# Side-chain edits in a minibinder against a PTS EIIA domain

The target was a PTS EIIA type-4 domain-containing protein from Clostridium.

Target sequence: MSKYKNGILVVSHGPLASAIVSSAEMIFGKISDERLETLTLDVGANVDLFYETMNDLVENLLVNNEKVIILTDLLGGTPNNTALKIAIGNERVSVITGYNLMVLIEIFSNIDNEIDNDNLIKSGREFLLNLNTIIVEEEEEEEWL

Starting binder sequence: GVRRFLRERFTEAQYEEIRRLVREQDARPLARIIAERLDLRDLMLAIYRLGKYLTDAAAGRLAAYAATAFREIHQ

Here is the predicted structure of the unmutated complex.
């Protein structure tokens, strides 16, 4: 019986993963290292070492979490392909690619609950807005409270 | 502005409760009230308009809680 429901591994080319986690933590506070890890693919990285590192992080997260969601920045890159290999081999592991801040903060707000990945993706897509089509004119900010 | 937007969509009792929750920066019940009453487009407008009176953290929390609440209520 795991201590937690959901562990998260955030993965990116370069420093996006650590930066976007820092942004989500501004909103919801810090998430324990038992539940949240980041991994970056740096220039010149060894693909086999990257796989070994990711696998170790996922296995460590699985010690205390019932399930692990891997978030990768782009479809078709090394982070995505590596994550998919791990997830195919383990039904406790799933992958979402193309994440944004909305996906992360919704995970944070639901981290103790059952998470449906398709619902996260729906939110991430629906709250990615062209504001010019929704906010036609900026009104003068009023005193209200 | 925000006053007219809310008065057109909420009862007077709900309107005053929304004002109280914004003063308190209490995003979770605020998200519930707006998600129950509004369609998705108006929900997004409410998050934008109310966000101007919230801290950045509370505005972010409102967006996350509202997305969850809206899905629970309308799915």
């Amino acid at each position: 019986m795991s201590k937690y429901k959901n562990g998260i591994l955030v993965v990116s080319h370069g420093p996006l993963a650590s930066a976007i986690v820092s942004s989500a933590e501004m909103i919801f506070g810090k998430i324990s290292d038992e539940r949240l890890e980041t991994l970056t693919l740096d220039v010149g990285a060894n693909v086999d070492l990257f796989y070994e590192t990711m696998n170790d992080l996922v296995e460590n997260l699985l010690v205390n979490n019932e399930k692990v969601i891997i978030l990768t920045d782009l479809l078709g890159g090394t982070p995505n392909n590596t994550a998919l290999k791990i997830a195919i081999g383990n039904e406790r592991v799933s992958v979402i690619t193309g994440y944004n801040l909305m996906v992360l903060i919704e995970i944070f707000s639901n981290i103790d609950n059952e998470i449906d990945n398709d619902n996260l993706i729906k939110s991430g897509r629906e709250f990615l807005l062209n504001l010019n089509t929704i906010i036609v004119e900026e009104e003068e900010e009023e005193e209200w409270l | 502005g925000v006053r007219r937007f809310l008065r057109e969509r909420f009862t007077e009792a709900q309107y005053e409760e929304i004002r109280r929750l914004v003063r308190e920066q209490d995003a979770r019940p605020l998200a519930r009230i707006i998600a129950e009453r509004l369609d998705l487009r108006d929900l997004m407008l409410a998050i934008y308009r109310l966000g101007k009176y919230l801290t950045d953290a509370a505005a972010g929390r409102l967006a996350a809680y509202a997305a969850t609440a809206f899905r629970e209520i309308h799915q």

Every structure and binding effect described here was predicted by computation, not measured.

## 1. Positions 50 and 52

The first variant changed L to F at position 50 and K to R at position 52, in binder helix 4. L50 had rested against target W144, and K52 had formed a salt bridge with target E138. With these edits, the binder was predicted to bind about as well as before, and neither was kept. F50 still met W144, suggesting room for another hydrophobic side chain, while R52 only grazed target E141.

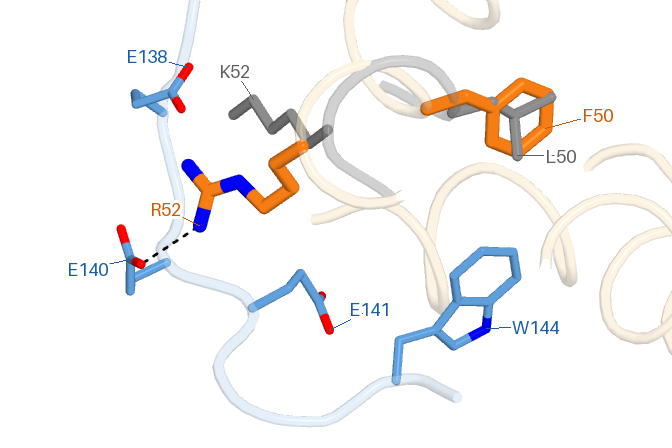
Edits at positions 50 and 52, with old side chains gray, new ones orange, and target E138, E140, E141 and W144 blue. In every panel, a dashed line is a polar contact in that particular model; the text counts only contacts that most of the models share.

## 2. Positions 6 and 63

The edits were L to F at position 6, against target W144, and A to F at position 63, which had grazed target M102. The pair amounted to a predicted downgrade. F63 reached target M102 and F127, but binder I47 lost F127, so the ring may have displaced existing packing.

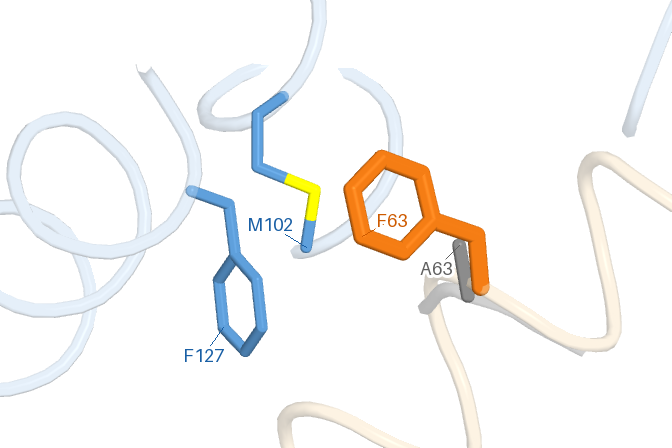
A to F at position 63, beside target M102 and F127.

## 3. Positions 19, 64 and 75

This variant changed R to I at position 19, A to M at position 64 and Q to Y at position 75. On the target, R19 had hydrogen-bonded to the W144 backbone, A64 had met F28 and I105, and Q75 had brushed N119. The predicted effect was far weaker binding. No reliable complex emerged, leaving the cause uncertain, although an isoleucine side chain cannot supply arginine's hydrogen bond.

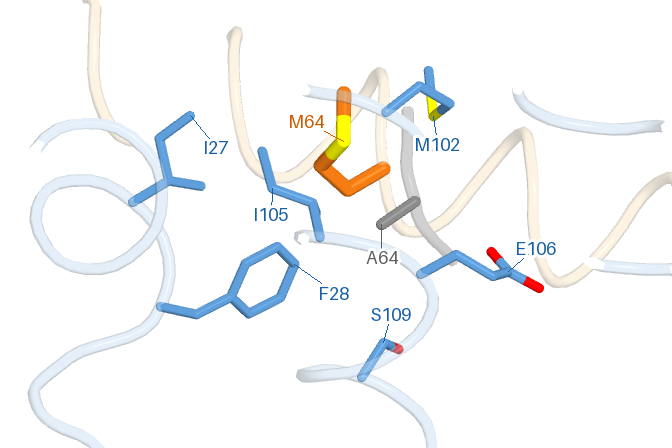
A to M at position 64, near target F28, I105 and S109.

## 4. Positions 61, 68 and 75

Here R to D at position 61 and T to Y at position 68 joined Q to Y at position 75, near target N119. R61 had hydrogen-bonded to the target's I27 backbone, and T68 to its E106 and N110. Against the running best, predicted binding was far weaker. The binder could not be placed confidently, perhaps because those bonds from helix 5 were disrupted.

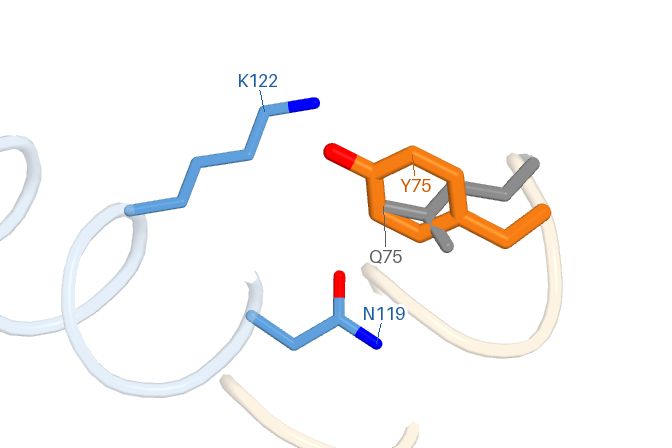
Q to Y at position 75, laid onto the earlier design's pose near target N119 and K122.

## 5. Positions 61 and 63

Helix 5 received R to Q at position 61, against target I27 and F28, and A to V at position 63, barely reaching target M102. As for this pair, the binder ended up with better predicted binding, and both edits were carried forward. Q61 kept the backbone hydrogen bond and the F28 contact, while V63 packed against target M102 and F127. Valine plausibly filled a small hydrophobic gap, though neither edit was tested alone.

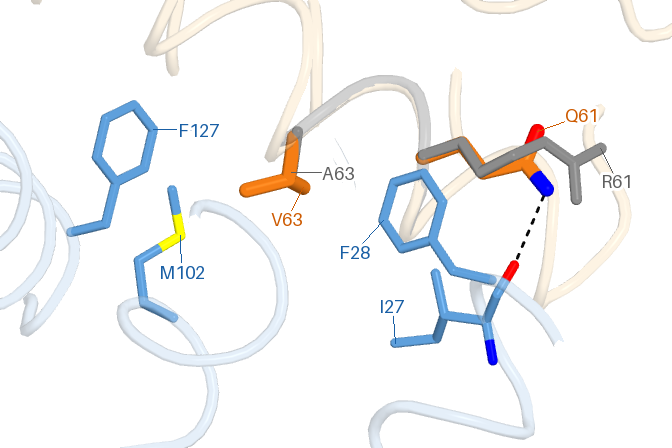
Edits at positions 61 and 63, with target I27, F28, M102 and F127.

## 6. Positions 44, 45 and 70

The edits were M to I at position 44, L to Q at position 45 and F to H at position 70. M44 had covered target E126, F127 and L129, L45 had met target I134, and F70 had lacked a steady partner. The set was a predicted upgrade and became the running best. I44 retained only L129, Q45 made marginal contact and H70 remained unengaged. Any gain may have been indirect, since binder R3 now lay against target E141 and binder K52 formed a salt bridge with target E140.

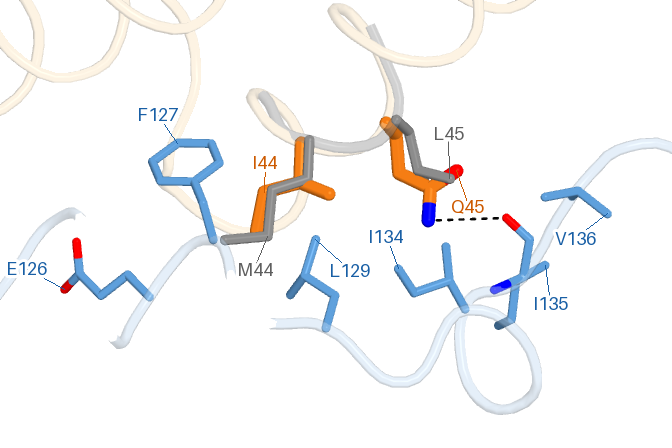
Edits at positions 44 and 45, with target F127, L129, I134 and I135.

## 7. Positions 1, 3 and 65

This variant changed G to N at position 1, R to E at position 3 and Y to T at position 65. G1 had skimmed the target's acidic tail, R3 had paired with its E141, and Y65 had covered target F28 and S109. The expected effect was weaker binding. E3 lost the salt bridge and T65 lost F28, suggesting both charge repulsion and reduced packing.

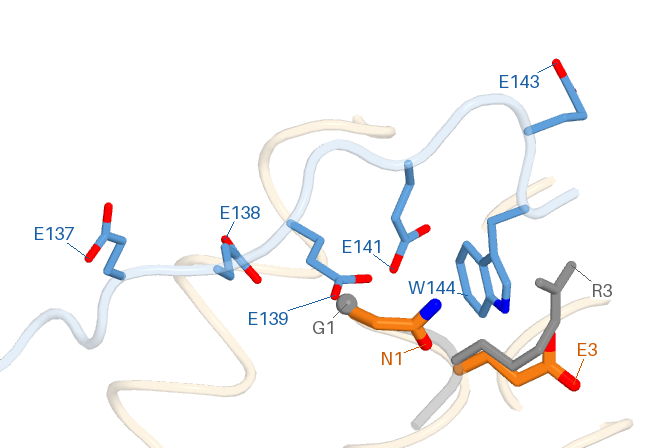
Edits at positions 1 and 3, near target E139, E141 and W144.

## 8. Positions 50, 63 and 71

The edits were L to N at position 50, V to F at position 63 and R to T at position 71. On the target, L50 had touched W144, V63 had met M102 and F127, and R71 had bonded to E106 and S123. Compared with the running best, modelled binding was far weaker. N50 scarcely reached W144, and T71 kept the S123 hydrogen bond but lost the E106 salt bridge. These losses may have outweighed F63's added contact with target I105.

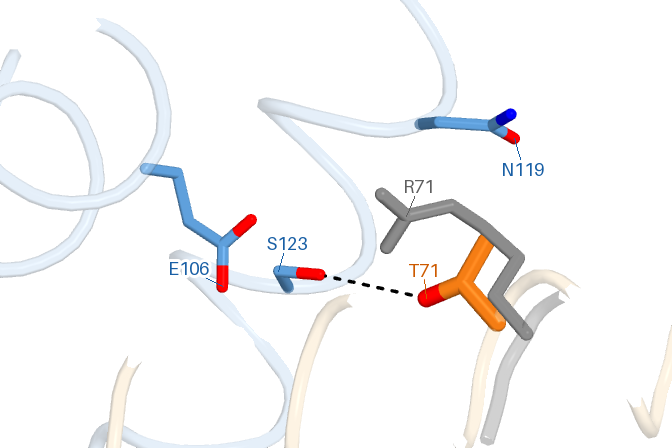
R to T at position 71, with target E106, N119 and S123.

## 9. Positions 6 and 60

L to F at position 6, against target W144, accompanied G to S at position 60, which had brushed target I27 and I105. The binder ended up with far worse predicted binding. F6 retained W144 and S60 met I27, so the contacts did not explain the decline. Either site may have had little room for extra bulk.

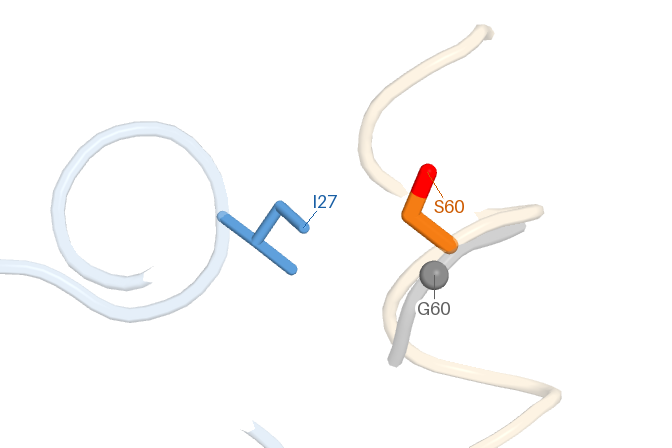
G to S at position 60, beside target I27.

## 10. Positions 6, 50 and 61

This variant changed L to Y at position 6, L to K at position 50 and Q to E at position 61. Both leucines had flanked target W144, and Q61 had engaged target I27 and F28. The result was a large predicted downgrade, with no dependable binding geometry. Burying charge beside these nonpolar groups may have been costly.

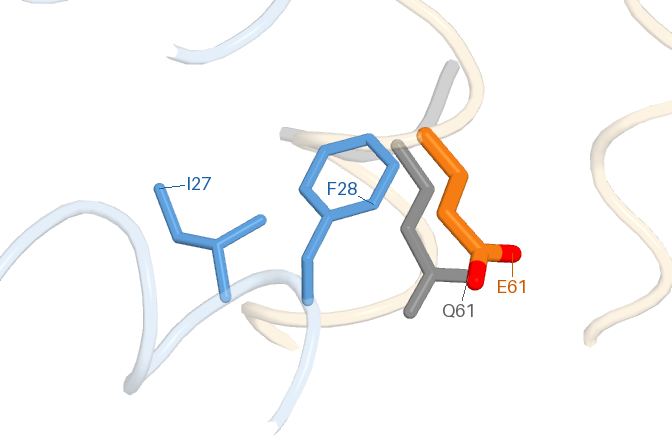
Q to E at position 61, near target I27 and F28.

## 11. Positions 18 and 67

The edits were I to L at position 18, at the fringe of target W144, and A to M at position 67, against target F127. The predicted effect was weaker binding. L18 had no stable contact, while M67 extended to target M102 and S123. Binder K52 lost target E140, possibly because the longer methionine shifted the fit.

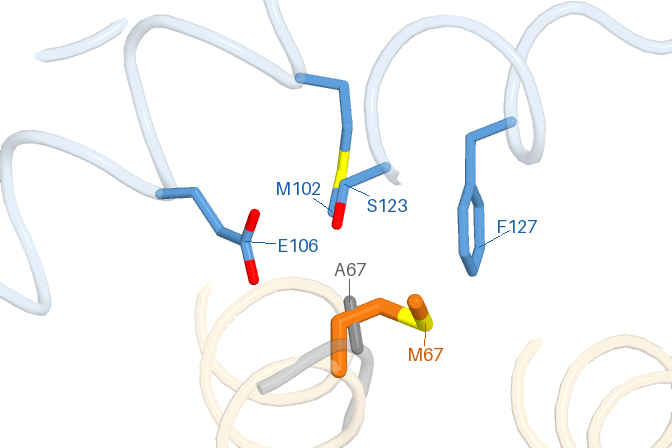
A to M at position 67, with target M102, S123 and F127.

## 12. Positions 2 and 61

V to I at position 2, against target W144, was paired with Q to R at position 61, beside target I27 and F28. Relative to the running best, predicted binding was equivalent, and neither edit was kept. I2 preserved the W144 contact and R61 the I27 backbone bond, suggesting that both were workable substitutes.

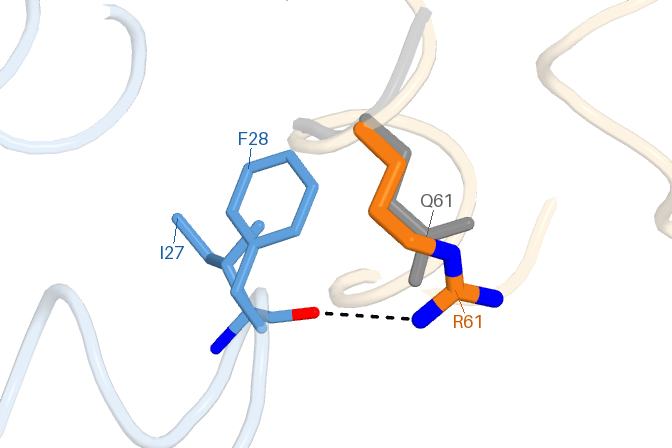
Q to R at position 61, with target I27 and F28.

## 13. Positions 15 and 45

This variant changed Y to S at position 15 and Q to R at position 45. Y15, in helix 2, had packed against and hydrogen-bonded to target W144, while Q45 had skimmed target I134 and I135. The binder was expected to bind about as well as before, and the running best stood. S15 lost W144 and R45 stayed peripheral, but new bonds from binder R3 to target E142 and E143 may have compensated.

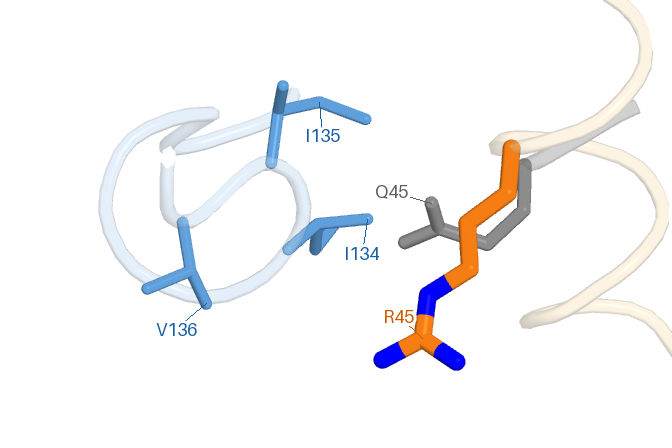
Q to R at position 45, near target I134, I135 and V136.

## 14. Positions 40, 50 and 65

L to A at positions 40 and 50 came with Y to W at position 65. On the target, L40 had met E126, L50 had met W144, and Y65 had spanned F28 and S109. The combination counted as a predicted downgrade. Both alanines lost steady contact and W65 kept only F28, consistent with a cost from thinner packing.

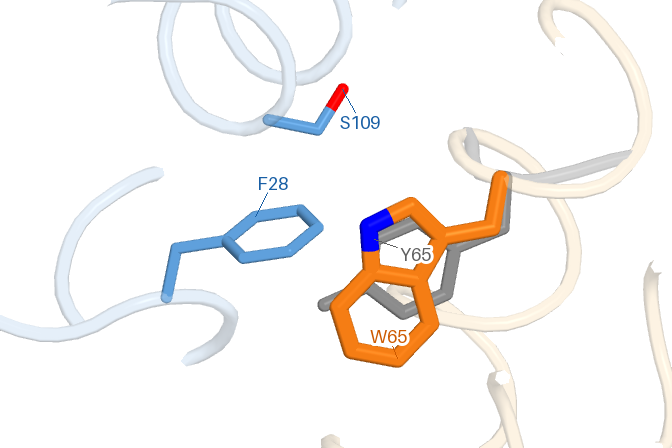
Y to W at position 65, with target F28 and S109.

## 15. Positions 40 and 61

The edits were L to F at position 40, against target E126, and Q to R at position 61, beside target I27 and F28. Predicted binding was neither stronger nor weaker, and the running best remained. F40 added target F127 and R61 kept the backbone bond, so extra packing here apparently offered little.

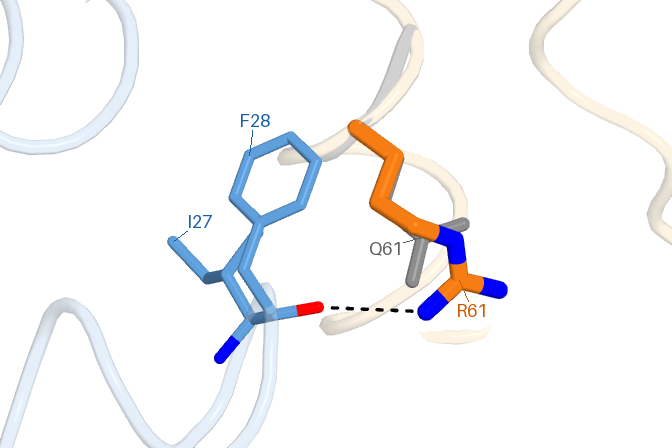
Q to R at position 61, beside target I27 and F28.

## 16. Positions 3, 49 and 61

This variant changed R to K at position 3, R to N at position 49 and Q to S at position 61. On the target, R3 had paired with E141, R49 had grazed V136, and Q61 had bonded to the I27 backbone. Against the running best, computed binding was weaker. K3 lost the salt bridge, N49 its light contact and S61 the hydrogen bond, suggesting that reach mattered as well as charge or polarity.

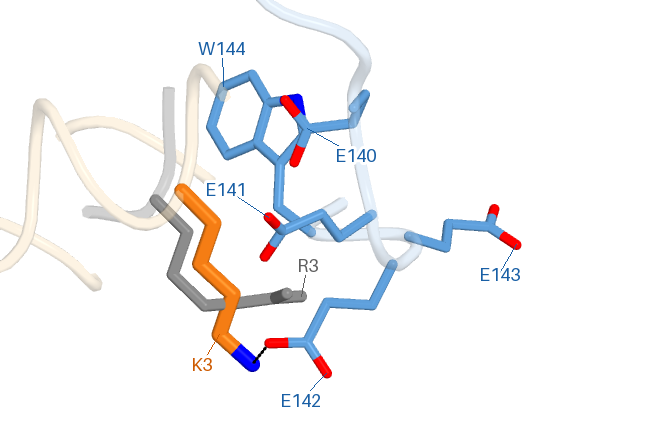
R to K at position 3, with target E140 through W144.

## 17. Positions 45 and 67

Q to H at position 45, loosely touching target I134 and I135, accompanied A to Q at position 67, against target F127. The binder was predicted to end up binding far worse. Yet H45 gained a hydrogen bond to the I134 backbone, and Q67 one to target S123. The new contacts did not explain the decline, but crowding at position 67 would also fit the methionine variant.

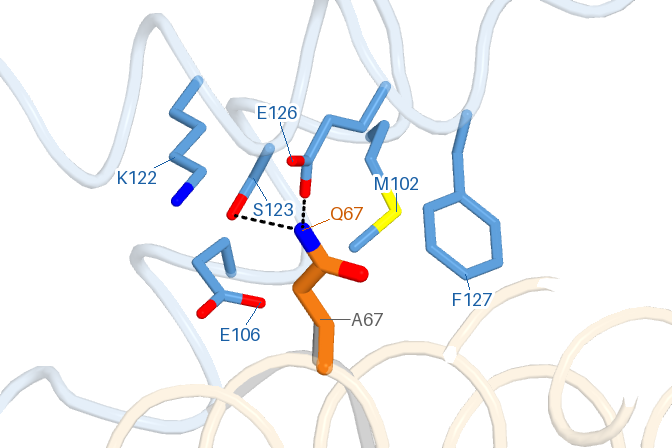
A to Q at position 67, with target M102, S123 and F127.

## 18. Positions 2, 57 and 64

The edits were V to Q at position 2, A to S at position 57 and A to H at position 64. On the target, V2 had met W144, A57 had brushed M26 and I27, and A64 had rested on F28 and I105. Together they were a large predicted downgrade. Q2 added a backbone bond to target E141, and H64 bonded to target E106 and S109, but binder K52 lost target E140. Histidine, like methionine earlier, may have been too large for position 64.

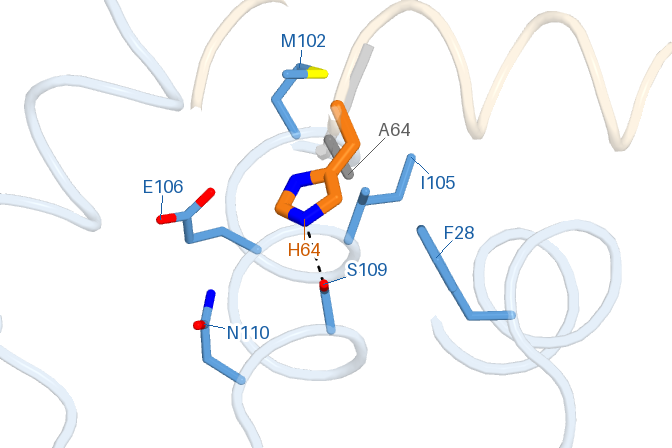
A to H at position 64, with target F28, I105, E106 and S109.

## What the predictions favored

Variant 6 was the best overall, with a confidently modelled interface and far better predicted binding than the start. It carried I44, Q45, Q61, V63 and H70.

Final binder sequence: GVRRFLRERFTEAQYEEIRRLVREQDARPLARIIAERLDLRDLIQAIYRLGKYLTDAAAGQLVAYAATAHREIHQ

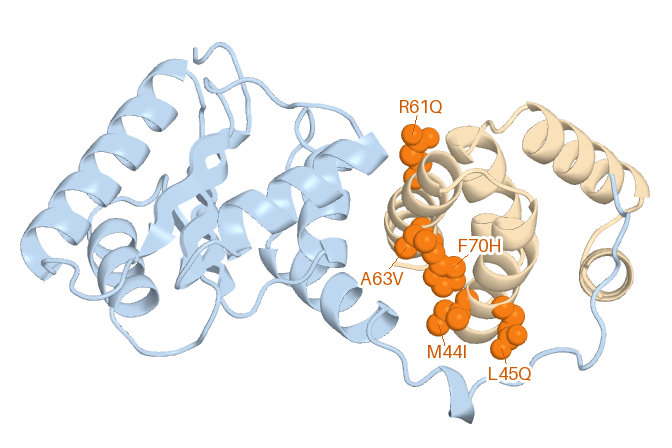
The final complex, with the target pale blue, the binder pale orange and side chains differing from the start as orange spheres.

At the target's tail, the predictions favored surrounding W144 with hydrophobic side chains, including binder V2, L6, V22, L50 and Y53. Binder R19 bonded to the tail's backbone, while R3 and K52 offered positive charge to its glutamates. Variants with a small, polar or charged residue at position 50, or without arginine at position 3, were predicted to fare worse.

Against the target's helical patch of F28, M102, I105 and F127, the predictions favored compact residues on binder helix 5: G60, V63, A64 and A67. Around these, the binder did best with glutamine or arginine at position 61 for the target's I27 backbone, Y65 over its F28, and T68 and R71 bonded to its E106. Because edits always came in combination, these preferences remained inferences. The most consistent was to avoid further bulk at the compact positions, where added contacts repeatedly accompanied weaker predicted binding.